Client: The target is a SirA family protein from Sulfolobaceae.

Target sequence: MSEEVDLTKQSGGCGANSPAVTLMKTWLEKGGNRNIKVVATPGVQVDQVEMWVAAMSEQGVKLIEKKIEDGKVVFTISLP

Starting nanobody sequence: QVQLQESGGGLVQPGGSLRLSCAASGFTSDLYLMSWVRQAPGEGREWVSSIVALNGGTYYADSVKGRFTIARDNVKNTLYLLMDSLKSDDTAVYYCAKLELDAARGEYHQYWGQGTQVTVSS

This is the structural model for those sequences.
């Protein structure tokens, strides 16, 4: 669990900087068989992370843990 | 547009081997992952193995490690799954999948083949 993706440091949530594209890029550039931590602002970012995990579930992506820390949501996501 | 076509399935005895192929065609980027996903009767889809294009990394579900090998022929644009030491639990429809990212356009696409049946039975 060494890698952390902090979505809260991004402006907007569309196009090349959307949460879904950011997570996809992390997976496709650095590979799988690992867990990552994803930090998201409650609301749209959290929804987009959860929708992305659901959309990728048939490819083996799994939500391991979701918790709240300092007003942010921290996901642990398994990338196959 | 991307098209995926699986082949190589069949009936095999326990302990036997098969090689699945997935012919890929259409537009591609260099940021993609190809995978094998299987579905046994009455069950959901189960991820089996993936290969990441950029770094060539290969990944396997624990249930198939040491028995299955994923490989890609970049010249033929063909994905393979070499299955050894097959067990009855490996019986399923095997699907080829491709997940690609167009980072510049902020788009990603998931493509599926139609599947090939593998049956392991004595």
């Amino acid at each position: 669990m060494s890698e952390e993706v902090d979505l809260t440091k991004q402006s907007g949530g569309c196009g090349a900087n959307s949460p879904a594209v950011t997570l996809m890029k992390t997976w496709l550039e650095k590979g799988g068989n690992r867990n990552i931590k994803v930090v998201a602002t409650p609301g749209v970012q959290v929804d987009q992370v959860e929708m992305w995990v659901a959309a990728m579930s048939e490819q083996g992506v799994k939500l391991i843990e979701k918790k709240i820390e300092d007003g942010k949501v921290v996901f642990t996501i398994s990338l196959p | 547009q991307v098209q995926l076509q699986e082949s190589g399935g069949g009936l095999v005895q326990p302990g036997g081997s098969l090689r699945l192929s997935c012919a890929a065609s259409g537009f591609t980027s260099d940021l993609y992952l190809m995978s094998w996903v299987r579905q046994a009767p009455g069950e959901g889809r189960e991820w089996v193995s993936s290969i990441v294009a950029l770094n060539g990394g290969t990944y396997y579900a624990d249930s198939v490690k040491g028995r299955f090998t994923i490989a890609r022929d970049n010249v033929k644009n063909t994905l393979y799954l070499l299955m050894d030491s097959l067990k009855s639990d490996d019986t399923a429809v095997y699907y080829c999948a491709k997940l690609e990212l167009d980072a510049a356009r902020g788009e990603y696409h998931q493509y599926w083949g139609q599947g090939t049946q593998v049956t392991v039975s004595s």

Consultant: Every structure and outcome here is a computed prediction, not a laboratory measurement.

Client: Numbering sequentially along each chain, the first design has isoleucine in place of the binder's Leu31 and aspartate in place of Gly106. What happens?

Consultant: The predicted effect is positive, and this becomes the parent sequence for further substitutions. In CDR3, Gly106 only grazes the target, whereas Asp106 hydrogen-bonds to target loop residues Asn17 and Ser18 and rests against Val21. The backbone of binder Ala103 also bonds to Asn17. In CDR1, Ile31 sits more firmly against target Leu28. This design alone cannot divide the credit.

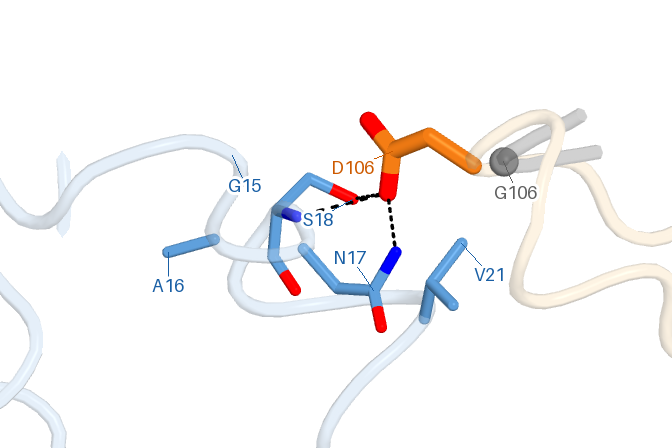
Aspartate (orange) in place of binder Gly106 (gray), with target residues including Asn17, Ser18 and Val21 in blue. Only one of the repeated predictions is pictured each time, with dashes for its possible hydrogen bonds; the text counts only contacts that most of the models share.

Client: What about tyrosine in place of Val52 and methionine in place of Tyr59, both in CDR2?

Consultant: Computed binding goes down, so neither is kept. Tyr52 trades valine's contact with target Leu28 for hydrogen bonds to Trp27 and the backbone of Gly32 and Pro80. Met59 still meets target Asn33 and Pro80 but loses Gly32. CDR3's hydrogen bonds to target Asn17 also disappear, so the losses may outweigh the gains.

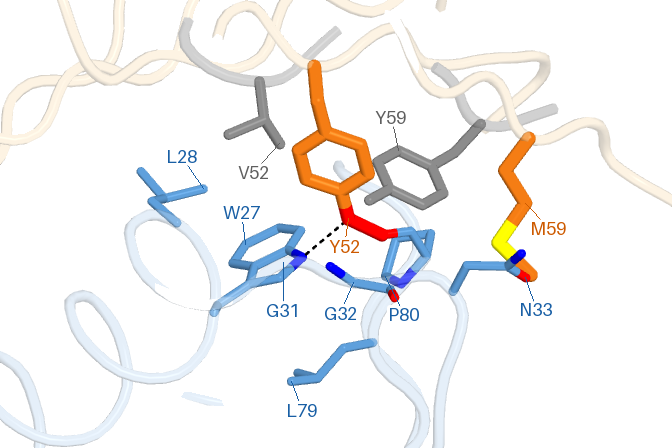
Tyrosine in place of Val52 and methionine in place of Tyr59, near target Trp27, Leu28, Gly32, Asn33 and Pro80.

Client: And leucine back in place of Ile31?

Consultant: This is a better predicted binder and becomes the parent sequence. Leu31 reaches target Glu29 as well as Leu28, so its shape seems to suit this helix better. Asp106 is now the only difference from the start, which shows that it is favorable by itself.

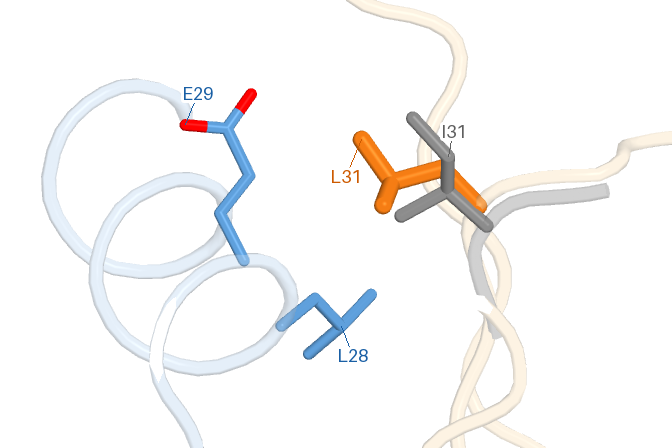
Leucine in place of Ile31, beside target Leu28 and Glu29.

Client: How does glutamate in place of Asp106 fare?

Consultant: Predicted affinity is far lower. The hydrogen bonds to target Asn17 and Ser18 vanish, including the one from binder Ala103. The charge is unchanged, so the extra methylene probably carries the carboxylate past the spot where the loop can bond to it.

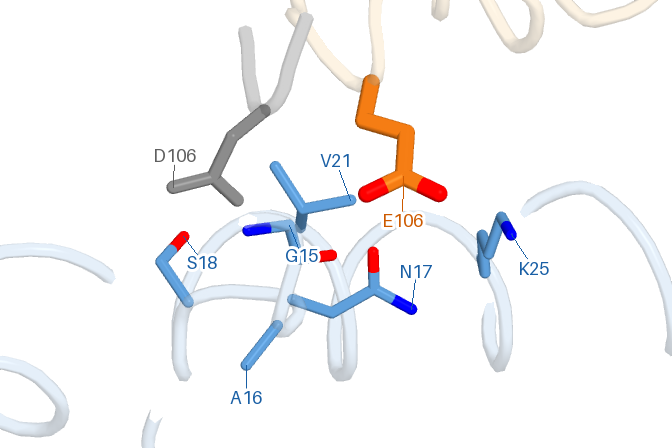
Glutamate in place of Asp106, near target Asn17, Ser18, Val21 and Lys25.

Client: Elsewhere in CDR3, what does valine in place of Leu99 do?

Consultant: Computed binding is essentially unchanged, and the parent sequence keeps leucine. Valine loses target Trp27 but retains Met24, Met56 and Gln59, while binder Gln110 gains contacts with target Ala55 and Met56. A smaller aliphatic side chain apparently suffices for this largely nonpolar patch.

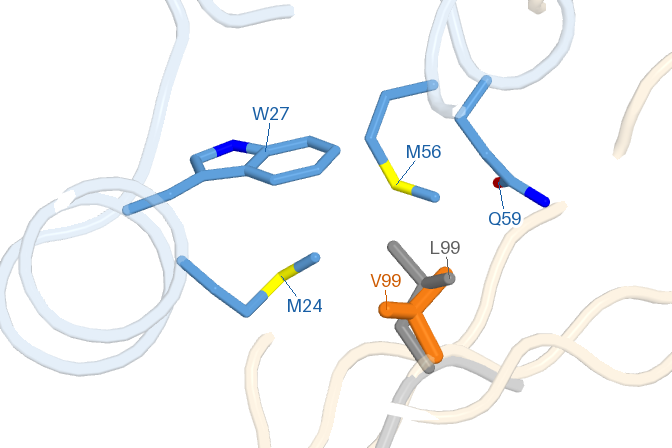
Valine in place of Leu99, among target Met24, Trp27, Met56 and Gln59.

Client: And tyrosine in place of Leu54, in CDR2?

Consultant: The predicted effect is neutral, so Leu54 stays. Leucine lies against target Glu29, while tyrosine only brushes Leu28 and Glu29. Loosening that contact has no evident cost, suggesting that it contributes little.

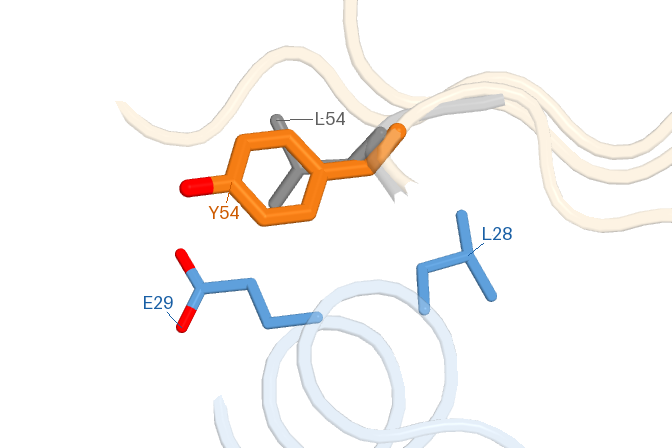
Tyrosine in place of Leu54, beside target Leu28 and Glu29.

Client: Next door, what about aspartate in place of Asn55?

Consultant: That is predicted to impair binding severely. Asn55 makes only glancing contact with target Glu29 and Lys30, and aspartate has no lasting partner. Binder Tyr59 also loses target Gly31, and binder Trp112 loses target Gln59. Repulsion from Glu29 is plausible, but the contacts alone do not explain so large a drop.

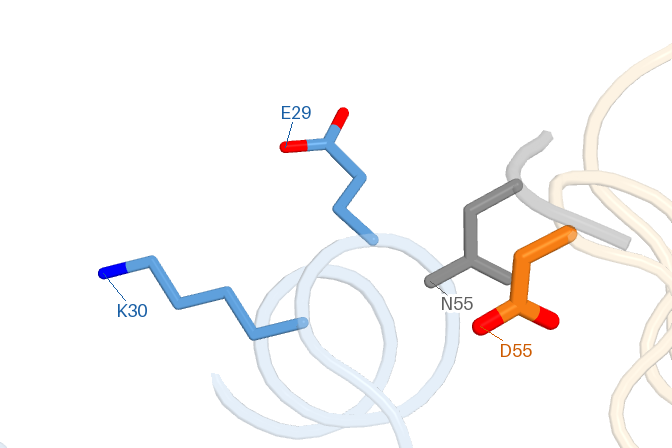
Aspartate in place of Asn55, near target Glu29 and Lys30.

Client: What happens with glycine in place of Leu99?

Consultant: It is a much poorer predicted binder. No reliable arrangement of the complex emerges, so its contacts cannot be described. Removing the side chain presumably leaves a gap where leucine covers target Met24, Trp27 and Met56, and may also make CDR3 floppier.

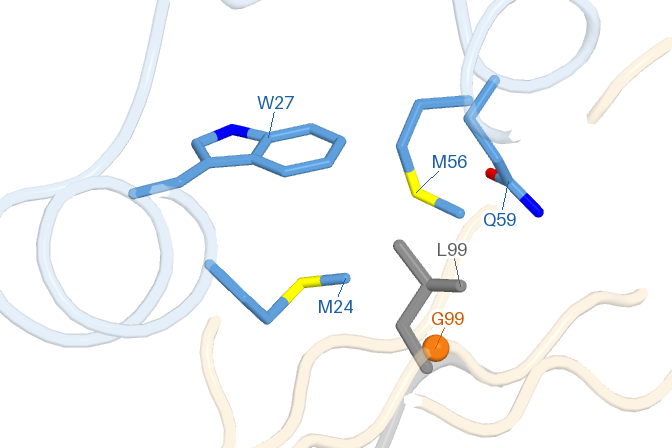
Glycine in place of Leu99, overlaid on the parent sequence's pose, with target Met24, Trp27, Met56 and Gln59.

Client: And tryptophan in place of Leu99?

Consultant: Computed binding goes down sharply. Tryptophan keeps target Met24, Met56 and Gln59 but misses Trp27. Valine misses it too without penalty, so crowding of neighbors is the likelier cause: binder Tyr108 loses target Met24, and binder Gln110 loses its hydrogen bond to target Gln59.

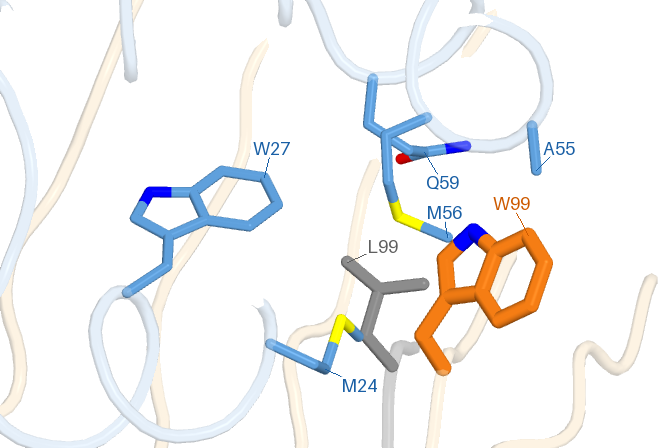
Tryptophan in place of Leu99, among target Met24, Trp27, Ala55, Met56 and Gln59.

Client: What does leucine in place of Asp106 give?

Consultant: The predicted effect is strongly negative, and the binder can no longer be placed with confidence. Leucine resembles aspartate in shape, but its side chain cannot hydrogen-bond to target Asn17 or Ser18. This loop seems to need polarity as well as the appropriate length.

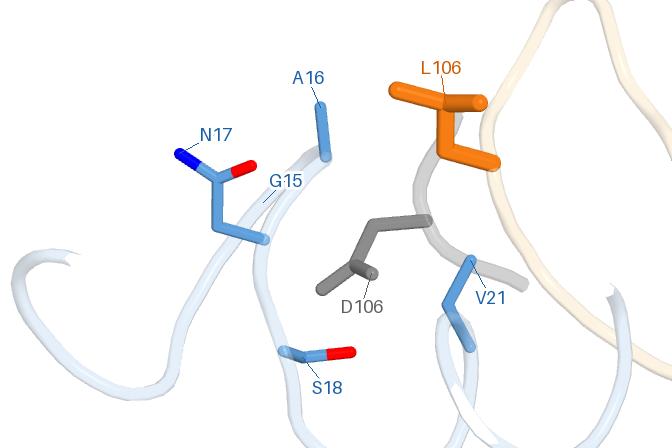
Leucine in place of Asp106, near target Asn17, Ser18 and Val21.

Client: How about leucine in place of Tyr59?

Consultant: Predicted affinity is much lower, with no dependable model of the complex. In the parent sequence, tyrosine spreads across target Gly31, Gly32, Asn33 and Pro80. Glycines leave their backbone exposed, and a flat ring probably covers it better than a branched side chain can.

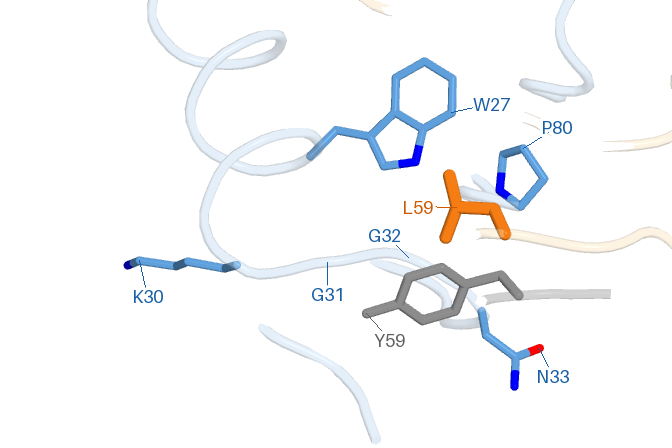
Leucine in place of Tyr59, near target Gly31, Gly32, Asn33 and Pro80.

Client: In CDR1, what follows from phenylalanine in place of Leu33?

Consultant: The design is a far poorer predicted binder. Either residue contacts target Trp27 and Leu28, but with phenylalanine, binder Leu54, Leu99 and Trp112 lose target Glu29, Trp27 and Gln59, respectively. The bulkier ring may wedge the surrounding surfaces apart.

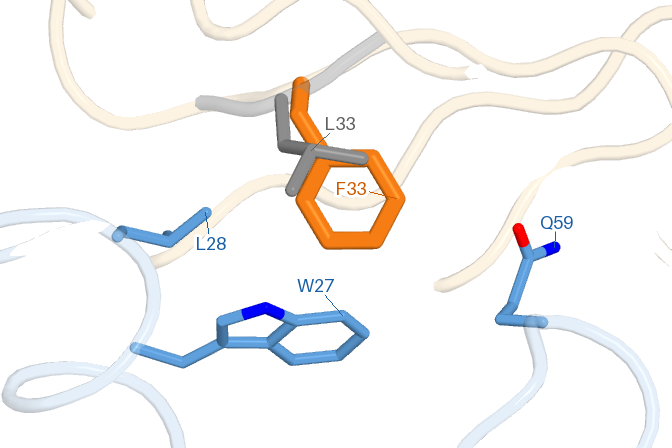
Phenylalanine in place of Leu33, with target Trp27, Leu28 and Gln59.

Client: And isoleucine in place of Val52?

Consultant: This substitution is predicted to improve binding and joins the parent sequence. Isoleucine preserves valine's contact with target Leu28 and also reaches Gly31. Its extra carbon probably fills a small space while keeping the same branching near the backbone.

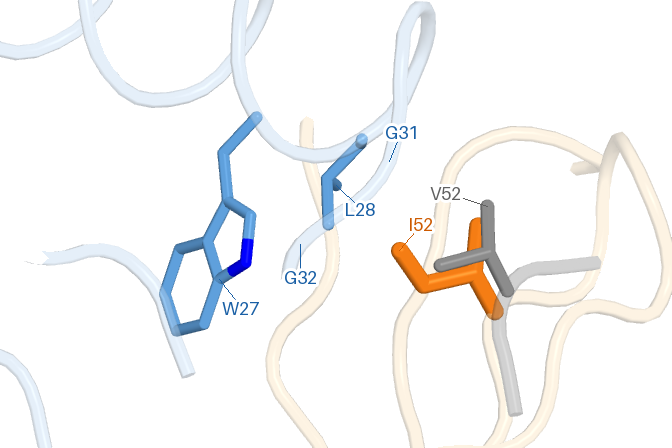
Isoleucine in place of Val52, near target Trp27, Leu28, Gly31 and Gly32.

Client: What about tryptophan in place of Asp106 together with arginine in place of Tyr108?

Consultant: Computed binding falls steeply, and the binder's placement becomes uncertain. Tryptophan removes the carboxylate that bonds to target Asn17 and Ser18. Arginine puts a charge where tyrosine lies against the target's nonpolar Met24, Trp52 and Met56. Either or both could be responsible.

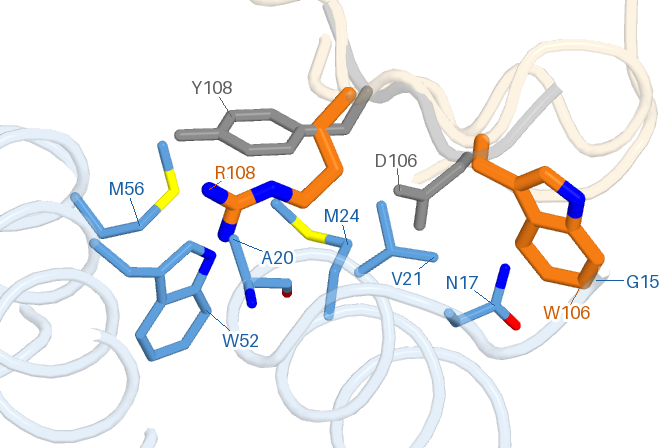
Tryptophan in place of Asp106 and arginine in place of Tyr108, overlaid on the parent sequence's pose, with target Asn17, Val21, Met24, Trp52 and Met56.

Client: How does serine in place of Asp30 fare alongside glycine in place of Asp106?

Consultant: The predicted effect is negative. Neither residue at position 30, in CDR1, holds a contact with the target. Gly106 gives up the hydrogen bonds to target Asn17 and Ser18, and binder Ala103 loses its bond too. Given aspartate's earlier benefit, glycine is the likelier cause, though serine's effect is not isolated.

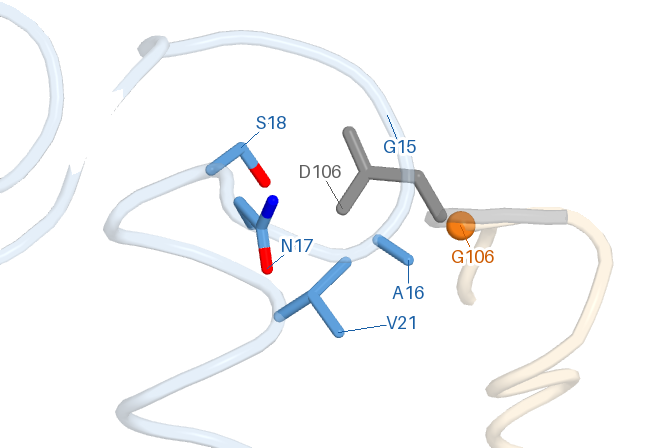
Glycine in place of Asp106, near target Gly15, Ala16, Asn17, Ser18 and Val21.

Client: And glycine in place of Asp106 with valine in place of Gln110?

Consultant: Predicted affinity is lower. The same loop bonds disappear. In addition, Gln110 in CDR3 hydrogen-bonds to target Gln59 and the backbone of Ala55, whereas nonpolar valine merely skims Met56 and Gln59. How much that second loss costs is unclear from this pair.

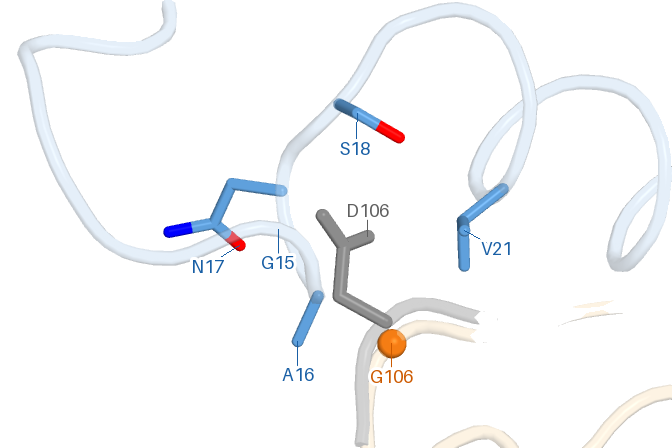
Glycine in place of Asp106, with target residues including Asn17, Ser18 and Val21.

Client: What does glutamate in place of Ser35, in CDR1, do?

Consultant: It is predicted to impair binding greatly. Serine hydrogen-bonds to target Gln59, while glutamate touches it without bonding, and binder Leu99 loses target Met24. A long, charged side chain is probably hard to accommodate here.

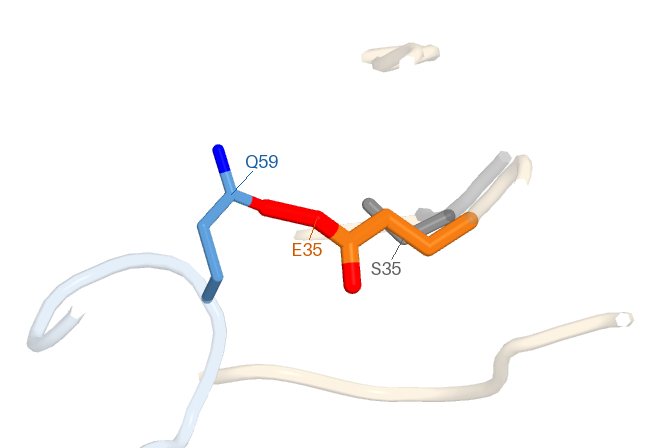
Glutamate in place of Ser35, beside target Gln59.

Client: Which design ranks highest overall?

Consultant: The one with isoleucine in place of Val52 and aspartate in place of Gly106, a far better predicted binder than the start.

Its sequence is: QVQLQESGGGLVQPGGSLRLSCAASGFTSDLYLMSWVRQAPGEGREWVSSIIALNGGTYYADSVKGRFTIARDNVKNTLYLLMDSLKSDDTAVYYCAKLELDAARDEYHQYWGQGTQVTVSS

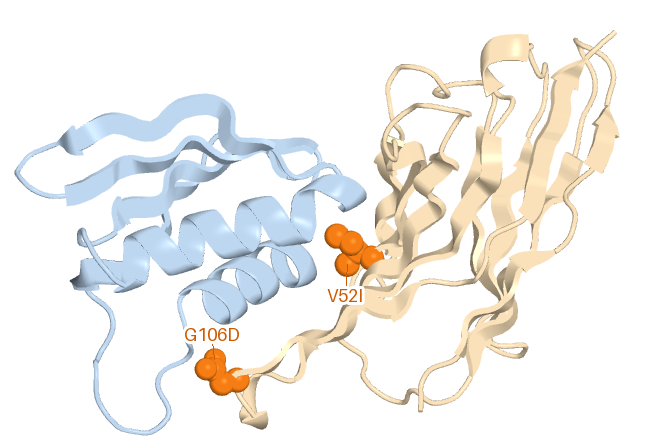
The whole final complex, with the target pale blue, the binder pale orange, and the binder's Ile52 and Asp106 side chains as orange spheres.

Client: So what does this target want from a binder?

Consultant: The predictions favor a short hydrogen-bond acceptor, aspartate, at binder position 106, facing target Asn17 and Ser18. Along the target surface from Met24 to Gly31, they favor medium aliphatic side chains: leucine at 33, isoleucine at 52, and leucine or valine at 99. They also prefer leucine over isoleucine at 31, tyrosine at 59 over the target's glycine pair, and a small polar serine at 35 facing target Gln59. Position 54 appears more tolerant.

Binder Tyr108 and Gln110 add nonpolar contact and hydrogen bonds, respectively, though neither is varied alone. In the unaltered framework, Arg45 forms a salt bridge with target Glu58, while Trp47 and Trp112 both meet target Gln59.

The predictions disfavor large rings at binder positions 33 and 99, glycine at 99, leucine at 59, negative charge at 35 or 55, and a longer or nonpolar side chain at 106.